# Substitutions in a nanobody against an ABM domain-containing protein

The target is an ABM domain-containing protein: MKKILMTTILIFIIALYSCDSNSSKNISDSVFHNNELISMVYMKSNNKTEKEIDDFSDYYQKRMNELEPNVLSWKFFKSQNGQITLLERYIDEAAIFNHIENVSEGKPMEQDFIKFLDHFLIDSIEYYGKTSQDFKDTIETFGFPISYKELISGFSK

The starting nanobody, numbered sequentially along its chain: EVQLVESGGGTVQPGGSLRLSCEVSGTDFDESAVGWDRQAPGKQRELVATILMNDKTFYADSVKGRFAISRDKDKNTVYLEMNNLKPEDTAVYYCDVIASDEATGRSYQSWGQGTQVTVSS

In silico complex, binder last:
């Protein structure tokens, strides 16, 4: 792209650094979602055994995968001290709103969510990404301790 | 110190009704989730019903349509109305509260001592 070389060295360096982005951009755009939201849910067992937690975690992530196509990832992690961390990736804010609807009364995951509360005590939630005031107002009604962090920079492959 | 005091348990025949009450003190009741668990002999404790801070309610499948959870924020009290009781509802019923500790930023849960519900002929 010779136009960048002709105008500025800094712009040219940036453009060369991003060179051949048509192919990379198609791959990057399909994997890197500009409006992605990441949720980190910190929890502990609600008086369940490790096997019960493992079995239910496996069940719940499969239900999420089946029923919520705009949820990009749902992973349960455990640490030596018994803390359980749930990593959730949503393509955008609308995907989170759809999840909230799906666990509501009369919706497909209502009973899955009551079982979630039977298995896990939520300690706190962290949201990473761009969040609207409407989202904050909605999620804060659930009463869990929440913090929000905005993206400075990053990539996905 | 959080204290939860359950009352209203007892013995009833199948098809009968009971109303459980739980008075909660020592925490900000208005900003807490409150609920009822039960534990039958030889079984694990299970969540029966919960009411979240936004007043959304959730029920275990086994009690949905027969039990109703409610609360009175002015009296710091949560209720469980139990109708059409069955022998399988026999258990110790525990009130629970989940609240946030602002100093630590963590949730905590407390239970009462429980109240016995027995459904038998």
């Amino acid at each position: 792209m010779k136009k960048i070389l002709m105008t500025t060295i800094l712009i040219f360096i940036i453009a060369l650094y991003s060179c051949d982005s048509n192919s990379s951009k198609n791959i990057s755009d399909s994997v890197f979602h500009n409006n992605e939201l990441i949720s980190m849910v910190y929890m502990k067992s609600n008086n369940k055994t490790e096997k019960e937690i493992d079995d239910f975690s496996d069940y719940y992530q499969k239900r999420m995968n089946e029923l919520e196509p705009n949820v990009l990832s749902w992973k349960f992690f455990k640490s030596q001290n018994g803390q359980i961390t749930l990593l959730e990736r949503y393509i955008d804010e609308a995907a989170i709103f759809n999840h909230i609807e799906n666990v509501s009364e009369g919706k497909p995951m209502e009973q899955d969510f009551i079982k979630f509360l039977d298995h896990f005590l939520i300690d706190s939630i962290e949201y990473y990404g761009k969040t609207s005031q409407d989202f904050k107002d909605t999620i804060e009604t659930f009463g869990f301790p929440i913090s929000y962090k905005e993206l400075i920079s990053g990539f996905s492959k | 110190e959080v204290q939860l005091v359950e009352s209203g348990g007892g013995t009833v025949q199948p098809g009968g009704s009971l109303r459980l009450s739980c008075e909660v003190s020592g925490t900000d009741f208005d900003e807490s989730a409150v609920g009822w668990d039960r534990q039958a002999p030889g079984k694990q404790r299970e969540l029966v019903a919960t009411i979240l801070m936004n007043d959304k309610t959730f029920y275990a499948d086994s009690v949905k349509g027969r039990f109703a959870i409610s609360r009175d924020k002015d009296k710091n009290t949560v209720y469980l109305e139990m109708n059409n009781l069955k022998p399988e509802d026999t258990a110790v019923y525990y009130c629970d509260v989940i609240a946030s500790d602002e100093a630590t930023g963590r949730s905590y849960q407390s239970w009462g001592q429980g109240t016995q519900v027995t459904v038998s002929s």

Every structure and binding outcome here comes from computation, and none from measurement.

## Lys56 to Met

Would we expect Lys56 to Met, in the binder's CDR2, to weaken binding relative to the starting design?

Result: No, better binding is predicted, and this mutant becomes the incumbent. Lysine has no lasting target contact, whereas methionine rests against the target's Phe142. A flexible, nonpolar chain plausibly suits that ring better than a charged one.

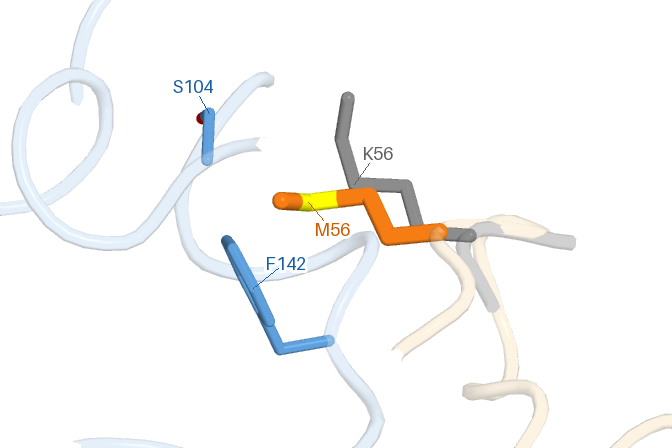
Lys56 to Met, with the old side chain gray, the new one orange, and target residues Ser104 and Phe142 blue. In every panel, a dashed line is a polar contact in that particular model; a bond that most other predictions lack is treated as absent in the text.

## Ser107 to Asp

Might Ser107 to Asp, in CDR3, make a weaker predicted binder?

Result: Yes, a far weaker one in the model. Serine's side chain hydrogen-bonds to the backbone of target Ile122, while its backbone bonds to target Lys44 and Asp123. Aspartate keeps only the Lys44 bond and brings negative charge near Asp123, probably adding repulsion.

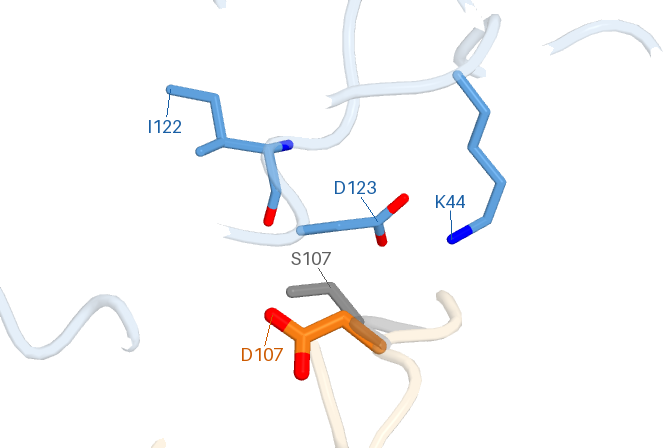
Ser107 to Asp, with target Lys44, Ile122 and Asp123.

## Asn54 to Leu

What does Asn54 to Leu, in CDR2, do to computed affinity?

Result: Computed affinity falls. Asparagine hydrogen-bonds to target Thr141 through both backbone and side chain. Leucine touches target Thr141 and Gly143 but loses those bonds, and new contacts elsewhere apparently cannot compensate.

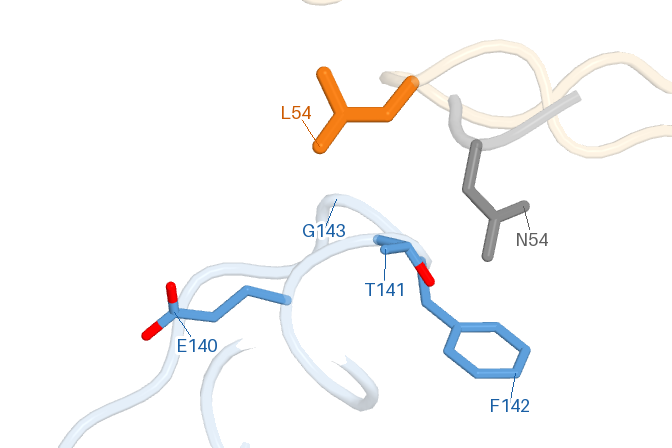
Asn54 to Leu, with target Thr141, Phe142 and Gly143.

## Met53 to Leu, Gly105 to Tyr and Ser107 to Lys

Does a mutant combining Met53 to Leu in CDR2 with Gly105 to Tyr and Ser107 to Lys in CDR3 outperform the incumbent?

Result: No, it is predicted to underperform badly. In the incumbent, Met53 touches target Gly143, Gly105 grazes target Asp123 and Pro145, and Ser107 supplies its hydrogen bonds. The mutant cannot be placed reliably on the target, and we cannot blame any single substitution.

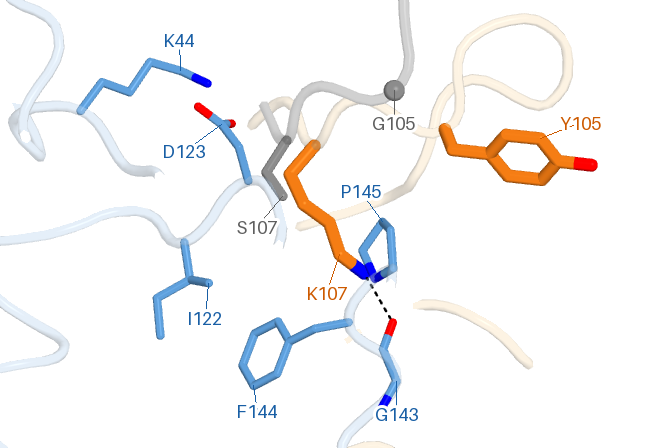
Ser107 to Lys and Gly105 to Tyr, with target Lys44, Ile122, Asp123 and Pro145.

## Asn54 to Asp, Phe58 to Tyr and Arg106 to Tyr

Would Asn54 to Asp and Phe58 to Tyr in CDR2, with Arg106 to Tyr in CDR3, be a step backward?

Result: Yes, predicted binding worsens greatly. The original residues respectively bond to target Thr141, lie against target Phe113 and Ile114, and form a salt bridge with target Asp123. No dependable complex emerges, so we cannot tell which change matters.

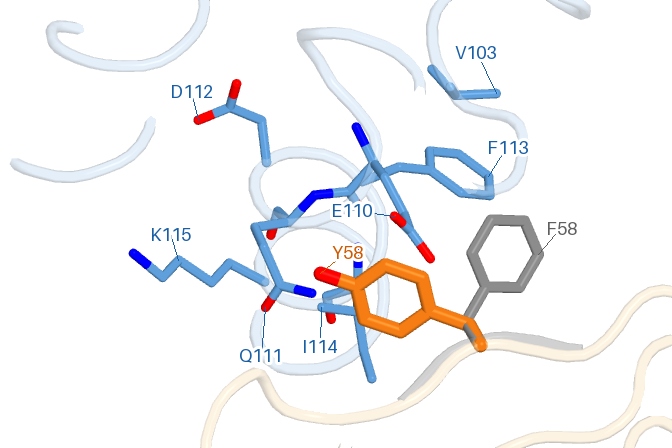
Phe58 to Tyr, overlaid on the incumbent's pose, with target Glu110, Phe113 and Ile114.

## Met56 to Tyr

Would we expect poorer binding from Met56 to Tyr, in CDR2?

Result: Yes, weaker binding is predicted. Both residues contact target Phe142, but the binder's Ser107 loses its backbone bond to target Asp123. The stiffer, bulkier ring may shift the binder, though the local contacts do not explain the decline.

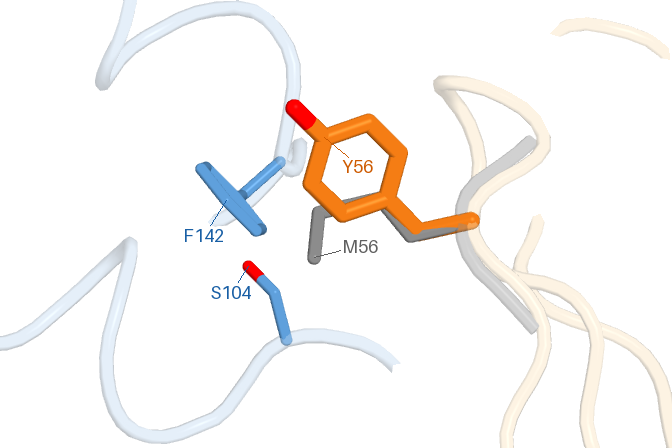
Met56 to Tyr, with target Ser104 and Phe142.

## Phe58 to Lys

Might Phe58 to Lys, in CDR2, weaken modelled binding?

Result: Yes, modelled binding is far weaker. Phenylalanine covers Phe113 and Ile114 on a target helix, while the lysine mutant finds no convincing position. A charged group is probably a poor partner for this hydrophobic patch.

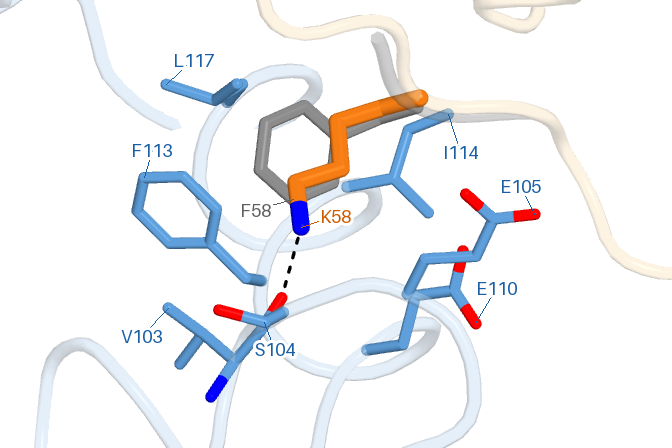
Phe58 to Lys, with target Glu110, Phe113, Ile114 and Leu117.

## Ser107 to Glu

How does Ser107 to Glu, in CDR3, affect predicted affinity?

Result: Predicted affinity drops sharply. Like aspartate, glutamate keeps the backbone bond to target Lys44 and loses those to target Ile122 and Asp123. No close charge conflict appears this time, suggesting that losing serine's small hydroxyl side chain is costly in itself.

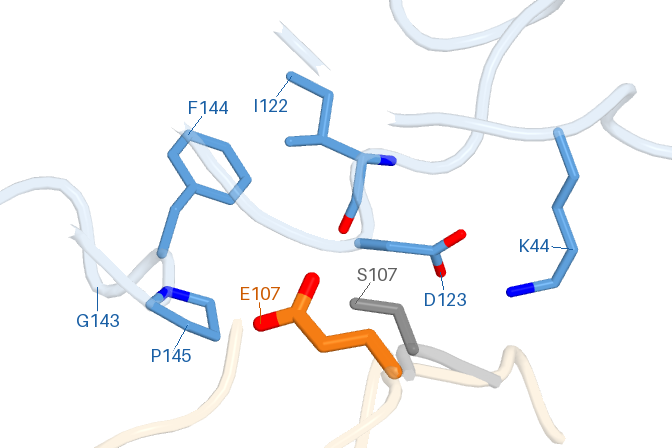
Ser107 to Glu, with target Lys44, Ile122 and Asp123.

## Ser107 to Tyr

Is it fair to expect Ser107 to Tyr, in CDR3, to beat the incumbent?

Result: No, it is predicted to fall far short. Serine's hydrogen-bond network gives way to a complex too uncertain to interpret. Tyrosine also has a hydroxyl, but presumably holds it too far out to serve the backbone of target Ile122.

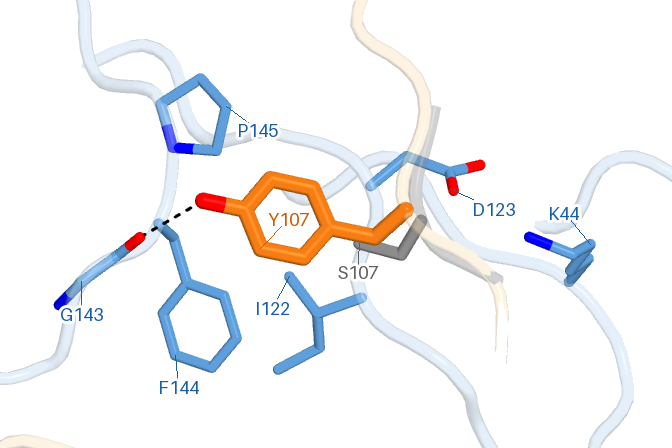
Ser107 to Tyr, with target Lys44, Ile122 and Asp123.

## Asn54 to Gly

Would Asn54 to Gly, in CDR2, set the binder back?

Result: Yes, computed binding worsens. Glycine gives up asparagine's contacts with target Thr141 and bonds backbone to backbone with target Phe142 instead. Since leucine also loses ground, the Thr141 hydrogen bonds seem to matter more than side-chain size.

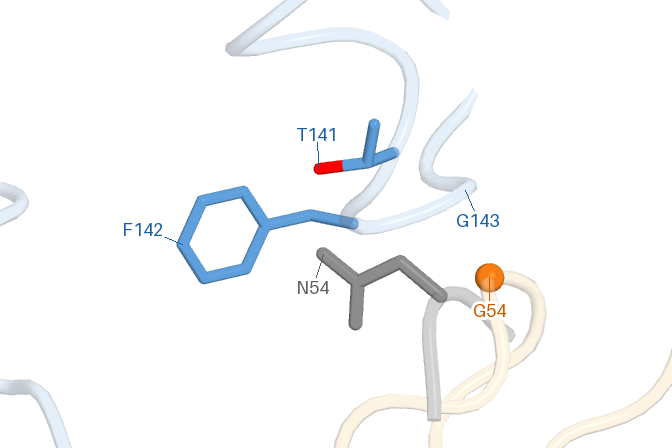
Asn54 to Gly, with target Thr141, Phe142 and Gly143.

## Met53 to Val

Should we expect the CDR2 mutant Met53 to Val to bind less well than the incumbent?

Result: No, better binding is expected, and Val53 joins Met56 in the new incumbent. Methionine touches only target Gly143, while valine also meets target Phe142. Its compact, branched shape may fit more snugly there.

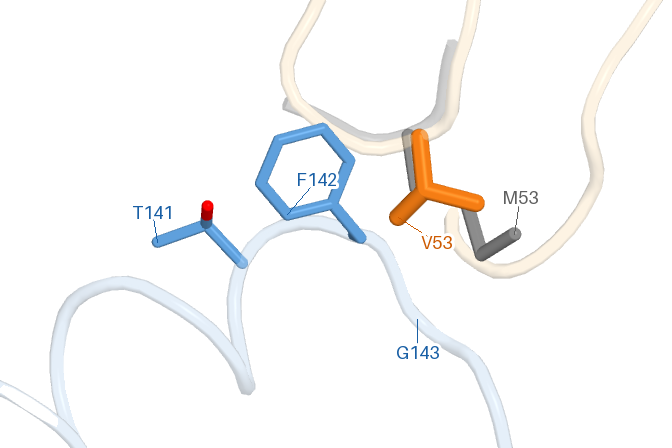
Met53 to Val, with target Thr141, Phe142 and Gly143.

## Asn54 to Asp, Gly105 to Thr and Ser107 to Thr

Might Asn54 to Asp in CDR2, with Gly105 to Thr and Ser107 to Thr in CDR3, give a weaker predicted binder?

Result: Yes, predicted binding is far weaker. The binder sits differently, with these positions leaving their partners around target Thr141 and Asp123. Asp54 now pairs with target Lys62 near the like-charged Glu66, Thr105 touches target Pro69, and Thr107 meets target Leu67, Asn102 and Pro108. No substitution can be singled out as the cause.

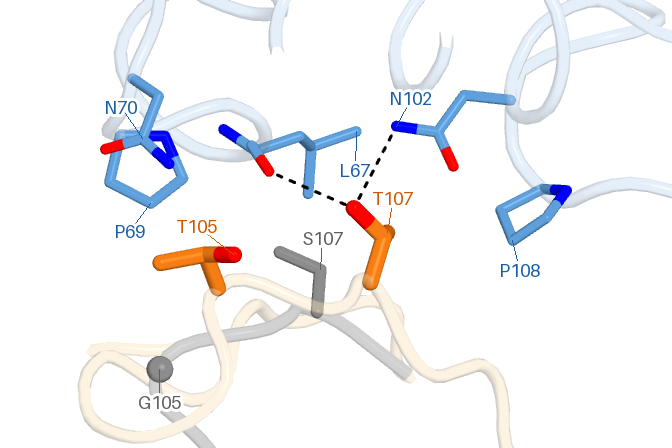
Ser107 to Thr and Gly105 to Thr, with the incumbent overlaid on the mutant's pose beside target Leu67, Pro69, Asn102 and Pro108.

## Asn54 to Phe, Phe58 to Tyr and Ser100 to Thr

What happens to modelled affinity with Asn54 to Phe and Phe58 to Tyr in CDR2, plus Ser100 to Thr in CDR3?

Result: Modelled affinity falls steeply, and no trustworthy arrangement is found. The binder's Ser100 only brushes target Pro145, whereas its Asn54 and Phe58 engage target Thr141 and the hydrophobic helix patch. Those two are likelier culprits, but the effects cannot be separated.

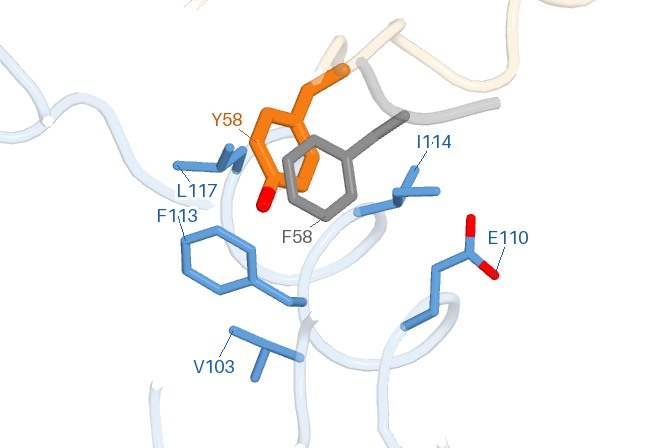
Phe58 to Tyr, with target Phe113, Ile114 and Leu117.

## Asn54 to Glu, Ser100 to Tyr and Ser107 to Arg

Can we say that Asn54 to Glu in CDR2, with Ser100 to Tyr and Ser107 to Arg in CDR3, outperforms the incumbent?

Result: No, its predicted binding is far poorer, and its placement is unresolved. All three side chains grow, which may disrupt the bonds to target Thr141 and Ile122 or crowd target Pro145.

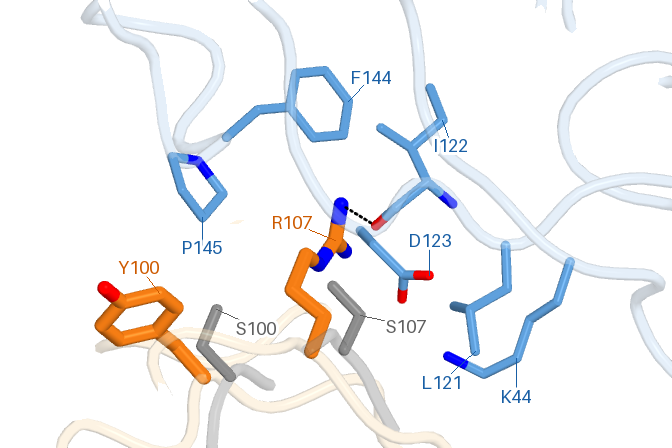
Ser107 to Arg and Ser100 to Tyr, with target Lys44, Ile122, Asp123 and Pro145.

## Leu52 to Phe

Would Leu52 to Phe, in CDR2, be a step backward?

Result: Yes, a large one in predicted binding. Leucine contacts only target Phe142, while phenylalanine also reaches target Phe113, Leu117 and Phe144. However, the binder's Ser107 exchanges its backbone bonds to target Lys44 and Asp123 for different contacts with Asp123. The added bulk may push the interface out of register, despite the broader packing.

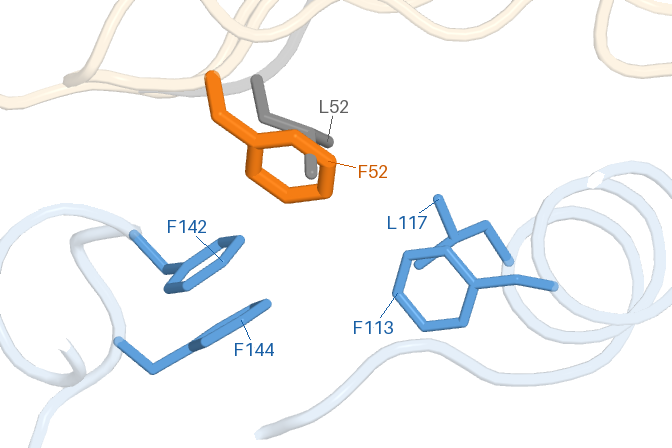
Leu52 to Phe, with target Phe113, Leu117, Phe142 and Phe144.

## Ser100 to Ile, Arg106 to Leu and Tyr108 to Val

Is weaker binding to be expected from Ser100 to Ile, Arg106 to Leu and Tyr108 to Val, all in CDR3?

Result: No, better binding is predicted, and all three are kept. Ile100 settles against target Pro145, which serine only skims. Leu106 still touches target Asp123, giving up arginine's salt bridge but removing a positive charge near target Lys44. Binder position 108 has no persistent target contact either way, and Ser107 gains a hydrogen bond to target Asp123. Better packing and less repulsion may both help, but the credit belongs to the group.

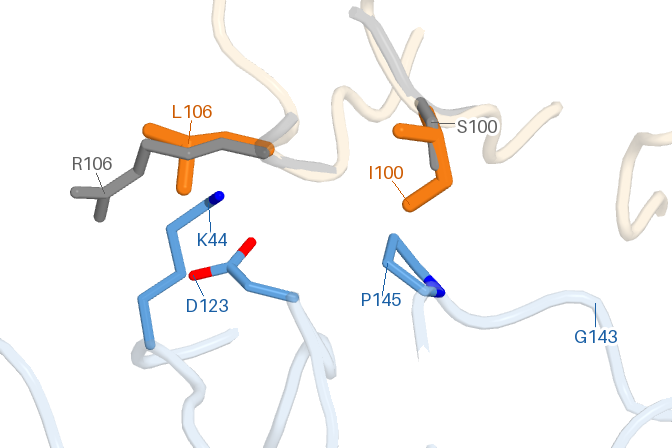
Arg106 to Leu and Ser100 to Ile, with target Lys44, Asp123, Gly143 and Pro145.

## What this target wants from a binder

The best design carries Met53 to Val, Lys56 to Met, Ser100 to Ile, Arg106 to Leu and Tyr108 to Val, and is predicted to bind far better than the start.

Its sequence: EVQLVESGGGTVQPGGSLRLSCEVSGTDFDESAVGWDRQAPGKQRELVATILVNDMTFYADSVKGRFAISRDKDKNTVYLEMNNLKPEDTAVYYCDVIAIDEATGLSVQSWGQGTQVTVSS

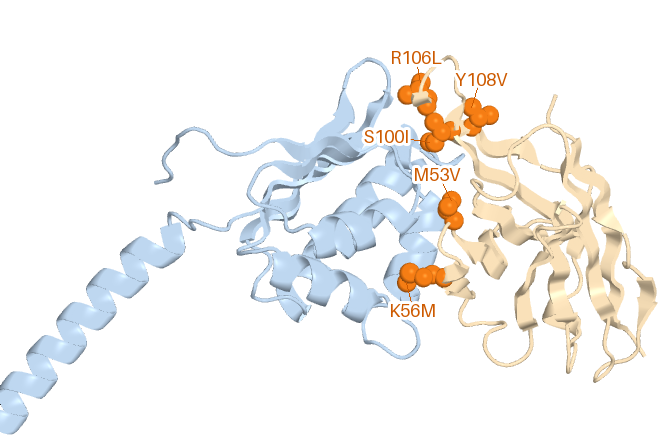
The final complex, with the target pale blue, the binder pale orange, and side chains that differ from the start as orange spheres.

Around target Phe142 and Gly143, the predictions favor moderately sized nonpolar side chains: the binder's Leu52, Val53 and Met56. They also favor Phe58 against target Phe113 and Ile114, and compact hydrogen-bonding residues at two sites, Asn54 for target Thr141 and Ser107 for target Lys44, Ile122 and Asp123. The binder's aliphatic Ile100, Leu106 and Val108 are favored as a set. Its framework contacts, including Leu47 on the target helix and Lys64 with target Glu110, remain untested.

The predictions disfavor aromatic bulk at binder positions 52 and 56, lysine at 58, losing the Thr141 bonds at 54, and acidic or large side chains at 107.